# Reading a minibinder interface against the glycine cleavage system H protein

The starting design is a 64-residue minibinder that meets a bacterial glycine cleavage system H protein through two helices. All structures and effects here are computational predictions assessed at the interface, not measurements.

Target sequence: MNLPNDCLYTPADQWLRREGDVLTIGITEYGQNELGELVLVELPEAGTNVRAGASFGVVESVKSVSELVSPIAGKVVSSNEAVAGEPTLVNDSPFEEGWLVRIAIEGELPTGLMSPAAYAAFRKL

Starting design: MTRQELIEEYNLWVEAYYHVRGRIMRRVASEPGLPEKKKRIDFKLLGQIYDKAAELKRMIENHQ

In silico complex, binder last:
């Protein structure tokens, strides 16, 4: 299973990639496998403030509907319009074309983020 | 896929169709300023779900 070394991971099967004060968030390869084929992704408008633990969006697959819960607090810089128009990008390219949202953070990252190795152990990959 | 597996898949896609349709209709009703581009995307996605269900139905009808 692919786990990029430039990412941190959450127990909710999300990846975070940091570029300065902006974090890009997406769903891991494990997470998209568990969800199944996505048919709709709702993402927030730029400028939306999110709190850690709050929903920033919704994913719907043929099996279920899930809220996208933010692991961090910050302000949405942008959402991936390509994913909104083609939800299967999350399935097919979870770490590249299938990113969901970019959030400008203030302060330090929360505790509990996992390295690739820790996430692999967590999901027994 | 067996015929029974196609039927089960078909039923999942039909249920997804109505669930997504409901979500889109509620959004359109609650957001009167929703941009036309976003509405076109919503109905495009709904159409893709419909087409997948129709394809599965044809496969069931043609299964030997």
């Amino acid at each position: 299973m692919n786990l990029p070394n430039d990412c941190l991971y959450t127990p909710a099967d999300q990846w975070l990639r940091r570029e300065g004060d902006v974090l890009t968030i997406g769903i891991t390869e494990y997470g998209q496998n568990e969800l199944g084929e996505l048919v709709l992704v709702e993402l927030p408008e730029a400028g939306t403030n999110v709190r850690a633990g709050a929903s920033f969006g919704v994913v719907e697959s043929v099996k279920s509907v899930s809220e996208l819960v933010s692991p961090i607090a910050g302000k949405v810089v942008s959402s991936n319009e390509a994913v909104a128009g083609e939800p299967t990008l999350v399935n097919d390219s979870p770490f590249e074309e299938g990113w969901l949202v970019r959030i400008a953070i203030e302060g330090e990252l929360p505790t509990g983020l996992m390295s690739p190795a820790a996430y692999a152990a967590f999901r027994k990959l | 896929m067996t015929r029974q597996e196609l039927i089960e898949e078909y039923n999942l896609w039909v249920e997804a169709y109505y669930h997504v349709r409901g979500r889109i209709m509620r959004r359109v009703a609650s957001e009167p300023g929703l941009p036309e581009k976003k509405k076109r995307i919503d109905f495009k996605l709904l159409g893709q779900i419909y087409d997948k269900a129709a394809e599965l139905k044809r496969m069931i009808e043609n299964h030997q």

On binder helix 1, W13 packs against target E37, V39 and V62, with A16 also on V62 and V20 on E60. R23 lies against target L40 and forms salt bridges with E42 and E60, while R27 pairs with E42. On helix 2, K38 pairs with target E45, L45 rests on P87, and I49 on V39.

Each mutant is compared with the parent, meaning the best design so far. Swaps always name binder residues.

## 1. L12W+H19E+I49S

Predicted binding is sharply reduced, and no reliable pose emerges. In the parent, L12 grazes target V62, H19 grazes E60, and I49 packs on V39. A glutamate near E60 could be repelled, and serine gives up hydrophobic surface, but the swaps cannot be judged separately.

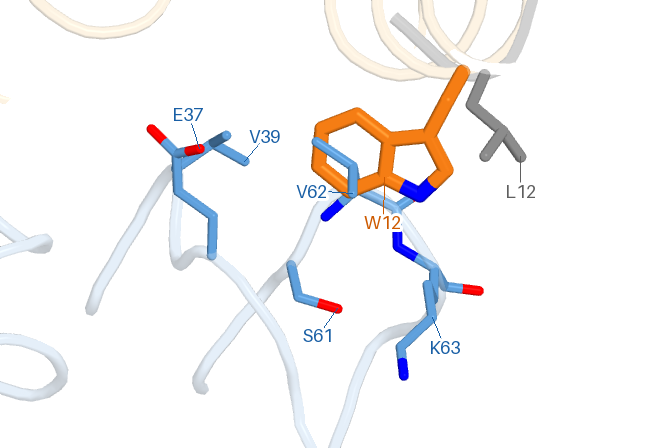
L12W overlaid on the parent's pose near target V62 and K63, with the old side chain gray, the new one orange and target residues blue. Throughout, dashed lines are the polar contacts of just the one model drawn; the description keeps to bonds found in a majority of the models.

## 2. W13H+V20M+I49W

This mutant scores far below the parent, with no dependable placement on the target. Histidine probably cannot cover target E37, V39 and V62 as tryptophan does, though the larger side chains facing E60 and V39 may also contribute.

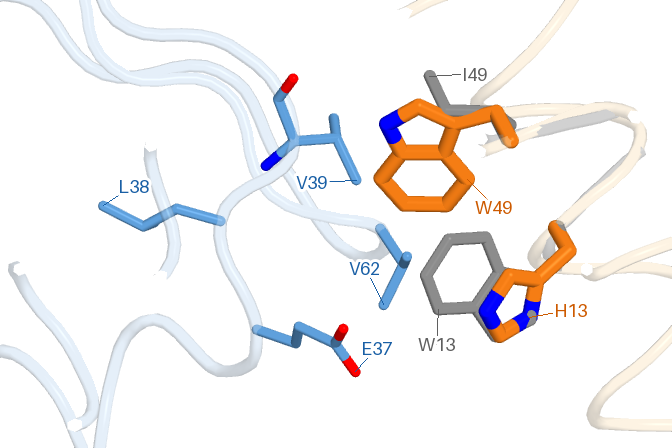
W13H and I49W overlaid on the parent's pose, with target E37, L38, V39 and V62.

## 3. I41D

The predicted effect is strongly negative, and the pose becomes uncertain. I41, on helix 2, only brushes target A84 and G85. A charge may be unwelcome there in this background, but such light contact does not explain so large a loss.

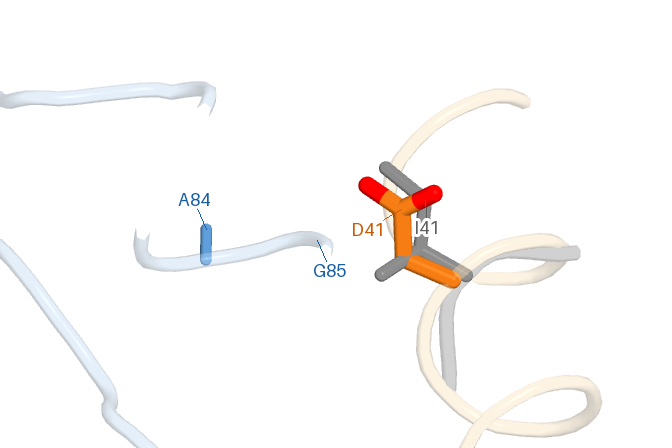
I41D overlaid on the parent's pose beside target A84 and G85.

## 4. D42Y

Predicted binding is greatly improved. Binder D42 has no stable contact, whereas tyrosine packs on target L40 and hydrogen bonds to target E42. Its ring suits the leucine and its hydroxyl suits the carboxylate, and removing a negative charge near that glutamate may help too. The gain comes despite R23 losing its salt bridge to E42 and R27 its packing there. This mutant becomes the parent.

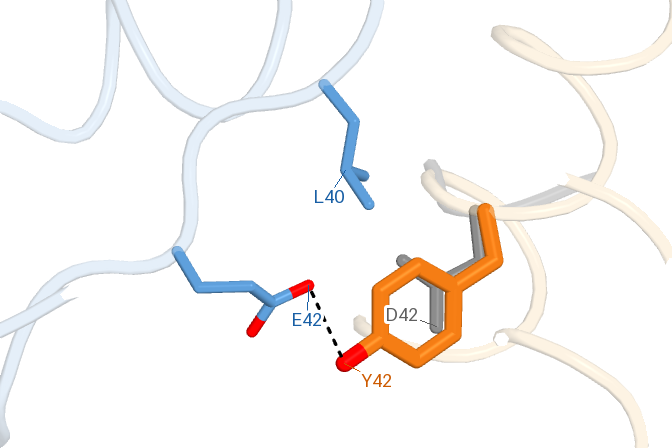
D42Y with target L40 and E42.

## 5. I41A

This swap is expected to reduce affinity considerably. Alanine loses isoleucine's light touch on target A84 and G85, and binder K44 loses a hydrogen bond to the G85 backbone. A longer side chain may help seat this part of helix 2.

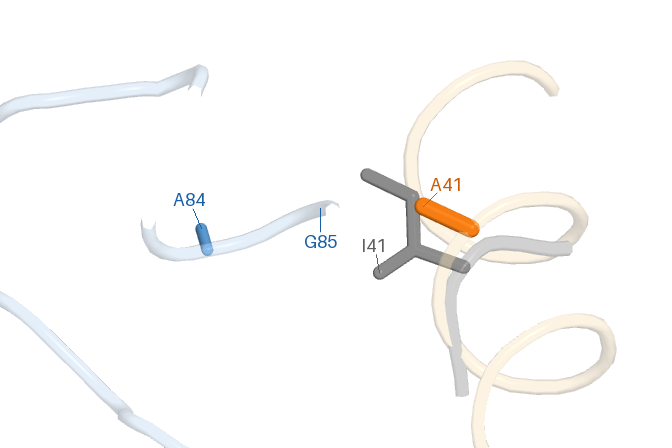
I41A beside target A84 and G85.

## 6. E15A+H19R+I41D

Together these score far above the parent. Where H19 only skims target E60, arginine forms a salt bridge with it, hydrogen bonds to the S61 and V62 backbone, and packs on V65. Its long stem and multiple donors suit an acid next to exposed backbone.

Position 15 makes no lasting contact before or after, and D41 packs on target G85. Binder V20 gains packing on L40, while K38 loses its bridge to E45. R19 is the likeliest source of the gain, though it is never tested alone. I41D, harmful in mutant 3, is at least accommodated in this setting. All three swaps carry forward into the new parent.

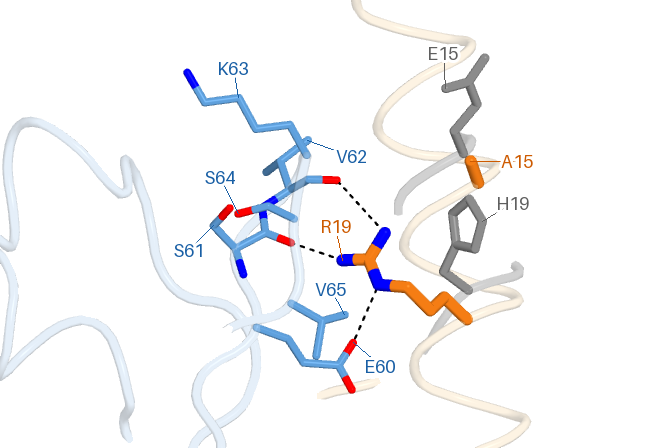
H19R and E15A, with the target stretch from E60 to V65.

## 7. L12K+R19K+K38M

Predicted binding falls steeply, leaving no trustworthy pose. L12 only grazes target V62 and K63, and K38 only grazes E42 and A84, so the richest contacts at stake are those of R19. Losing arginine is a plausible cause, as is placing a lysine near target K63.

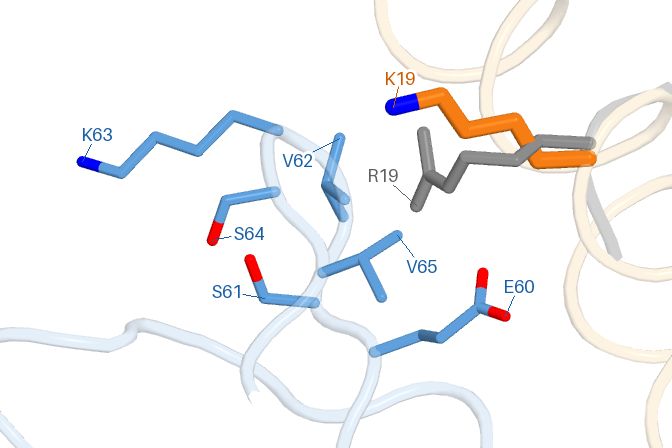
R19K overlaid on the parent's pose, with target E60 through V65.

## 8. R19K+K38R+I49L

The mutant scores well below the parent. K19 merely packs on target E60, without arginine's salt bridge, backbone hydrogen bonds or V65 contact. Binder A16 also comes off V62, and R23 loses packing on E60. L49 stays on target V39, V20 gains contact there, and R38 finds a salt bridge with E81, but these apparently do not compensate.

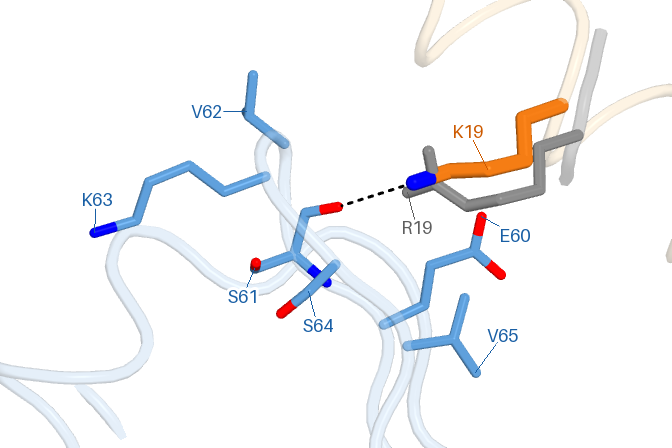
R19K alongside target E60 through V65.

## 9. R19K+V20I+R27K

The predicted effect is large and negative. This time K19 keeps the salt bridge to target E60, yet still misses the backbone and V65. I20 packs on E60 instead of L40, K27 only brushes E42, and R23 loses packing on L40 and E60. The lysine mutants together suggest that position 19 needs more than positive charge, although each includes other swaps.

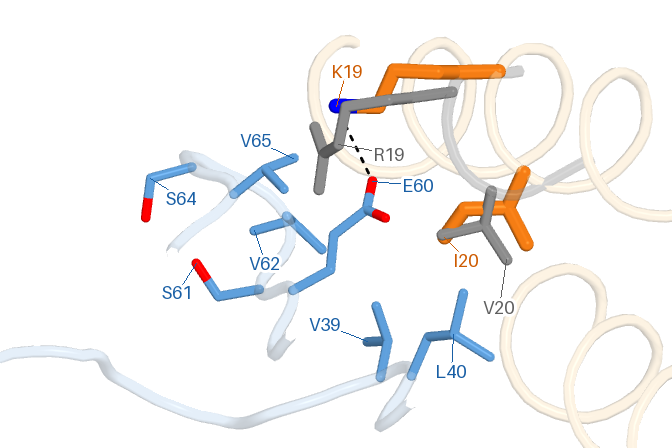
R19K and V20I, with target V39, L40, E60, V62 and V65.

## 10. K38G+D41T+L45F

Predicted binding is much reduced. F45 reaches target L40 and G85 as well as P87, and R23 regains its bridge to E42. However, T41 trades packing on G85 for a faint touch on A84, G38 makes no steady contact, and V20 leaves L40. Glycine may destabilize helix 2, or the ring may shift its seating.

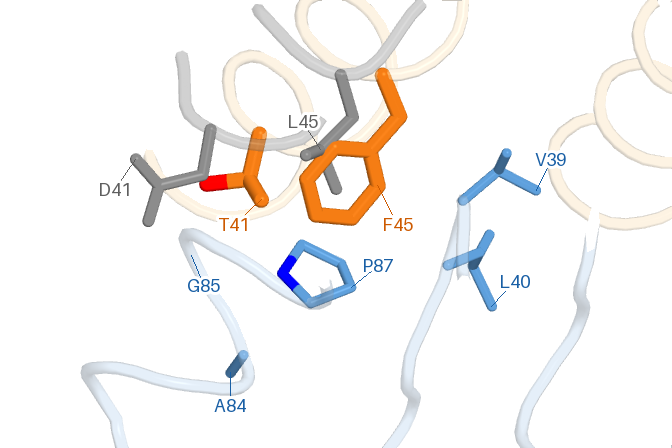
L45F and D41T, with target L40, A84, G85 and P87.

## 11. A29R+D41Y+L45N

Predicted binding is essentially unchanged. Y41 packs on target A84 and G85, while N45 keeps the P87 contact and hydrogen bonds to the A84 backbone. Position 29 stays clear of the target, and R23 gains contacts with E42 and V58. This patch seems to accept varied chemistry, but the added contacts bring no net benefit, so the parent stays.

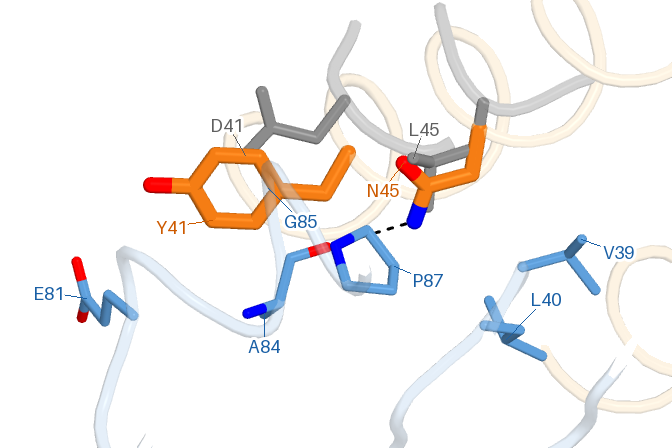
L45N and D41Y, with target A84, G85 and P87.

## 12. I49W

Tryptophan here is expected to reduce affinity. It packs on target V39 as isoleucine does and adds a hydrogen bond to that residue's backbone, while binder V20 also picks up V39. The contacts do not explain the loss, though the bulky ring may fit awkwardly.

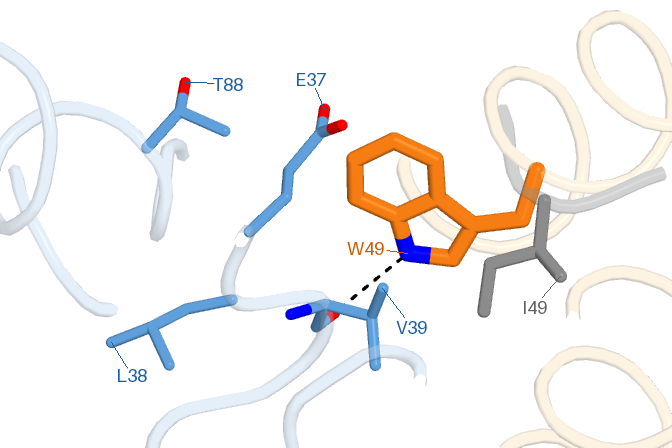
I49W with target E37, L38, V39 and T88.

## 13. A16G

The predicted effect is negative. Alanine's methyl packs on target V62, which glycine hardly reaches, and a new contact between binder L12 and target K63 does not make up for it. Both the lost packing and glycine's poor helix propensity could matter.

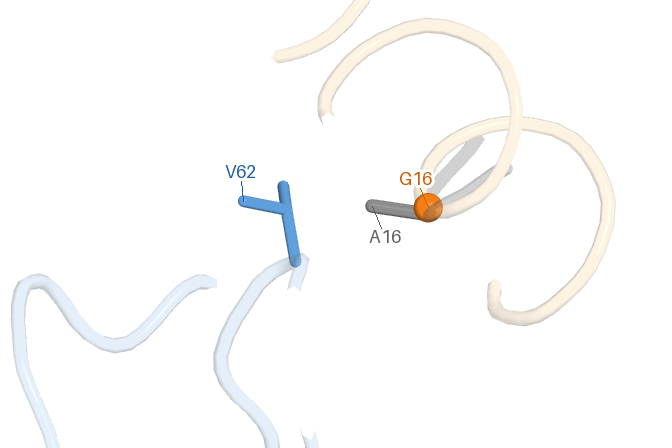
A16G facing target V62.

## 14. V20I+Y42V+K44R

This combination scores below the parent. V42 only grazes target L40 and loses tyrosine's packing and hydrogen bond with target E42. I20 moves from L40 to V39 and E60, and W13 loses E37. R44 gains a hydrogen bond to the G85 backbone and R23 re-engages E42, but thinner coverage of L40 may outweigh these gains.

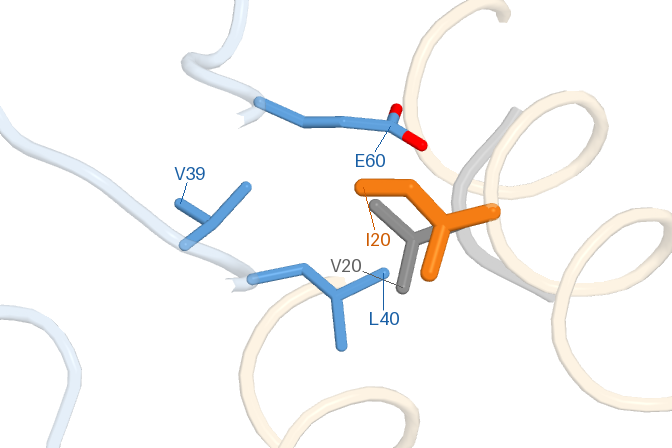
V20I with target V39, L40 and E60.

## 15. D41N+Y42L+K44F

Predicted binding stays about level, and the parent is kept. L42 has only slight contact with target L40, V20 loses its packing there, and F44 makes no steady contact. Meanwhile N41 hydrogen bonds to the A84 backbone, and R23 and K38 recover salt bridges to E42 and E45. These may offset the losses, so tyrosine is not indispensable in every background.

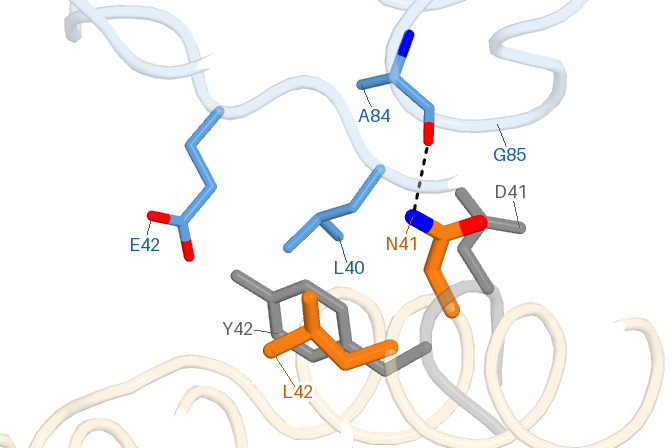
Y42L and D41N, with target L40, E42, A84 and G85.

## 16. A16L

Predicted binding drops sharply. Leucine reaches target V39 as well as V62, but binder W13 loses E37 and V39, and V20 loses L40. New contacts from L12, R23 and L45 do not rescue it. The larger side chain probably crowds out its neighbors. With glycine also scoring below alanine, this looks like a space sized for a methyl group.

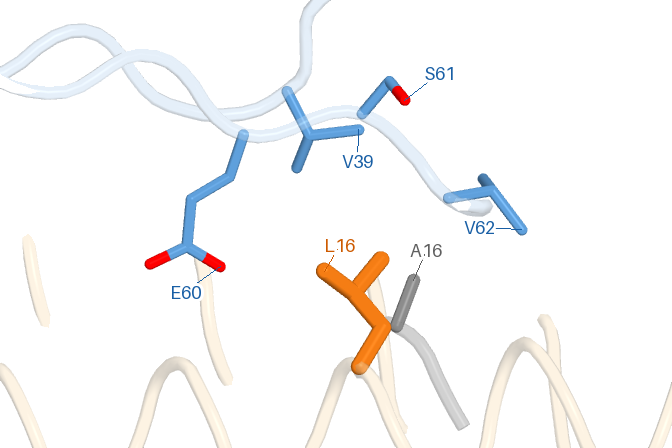
A16L with target V39, E60, S61 and V62.

## What this target wants from a binder

The best design is mutant 6, which carries E15A+H19R+I41D+D42Y. It scores far above the start and has a confidently predicted interface.

Final design: MTRQELIEEYNLWVAAYYRVRGRIMRRVASEPGLPEKKKRDYFKLLGQIYDKAAELKRMIENHQ

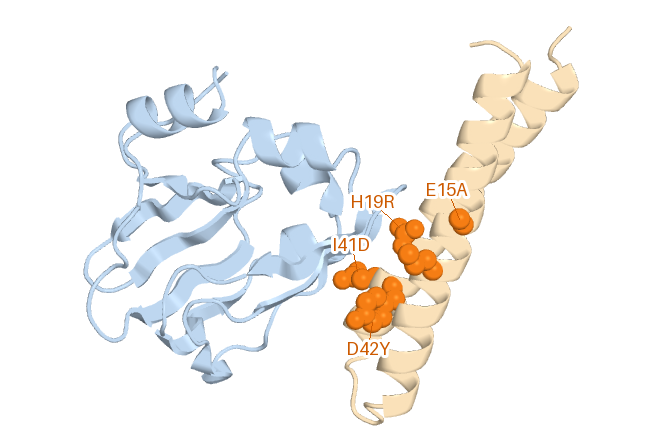
The final complex, with the target pale blue, the binder pale orange and side chains that differ from the start as orange spheres.

The predictions favor closely fitted hydrophobic packing on the target's V39 and L40 strand and its V62 loop. The binder supplies this with a large aromatic at 13, alanine at 16, valine at 20 and isoleucine at 49. Support is most direct at 16 and 49, where swaps are tested alone.

Around that core, they favor hydrogen bond donors facing the target's acids. Arginine at 19 joins E60 to the neighboring backbone, R23 also pairs with E60, and R27 pairs with E42. Tyrosine at 42 serves both target L40 and E42 and gives the clearest single-swap gain. Binder positions 41 and 45, against the helix bearing A84, G85 and P87, accept more variety, depending on the surrounding swaps.

The models argue against glycine or leucine at 16, tryptophan at 49, alanine at 41 and aspartate at 42. Lysine at 19 also looks unfavorable, though it appears only in combinations. Extra contacts alone do not raise predicted affinity, and a larger side chain can cost more by displacing its neighbors than it gains for itself.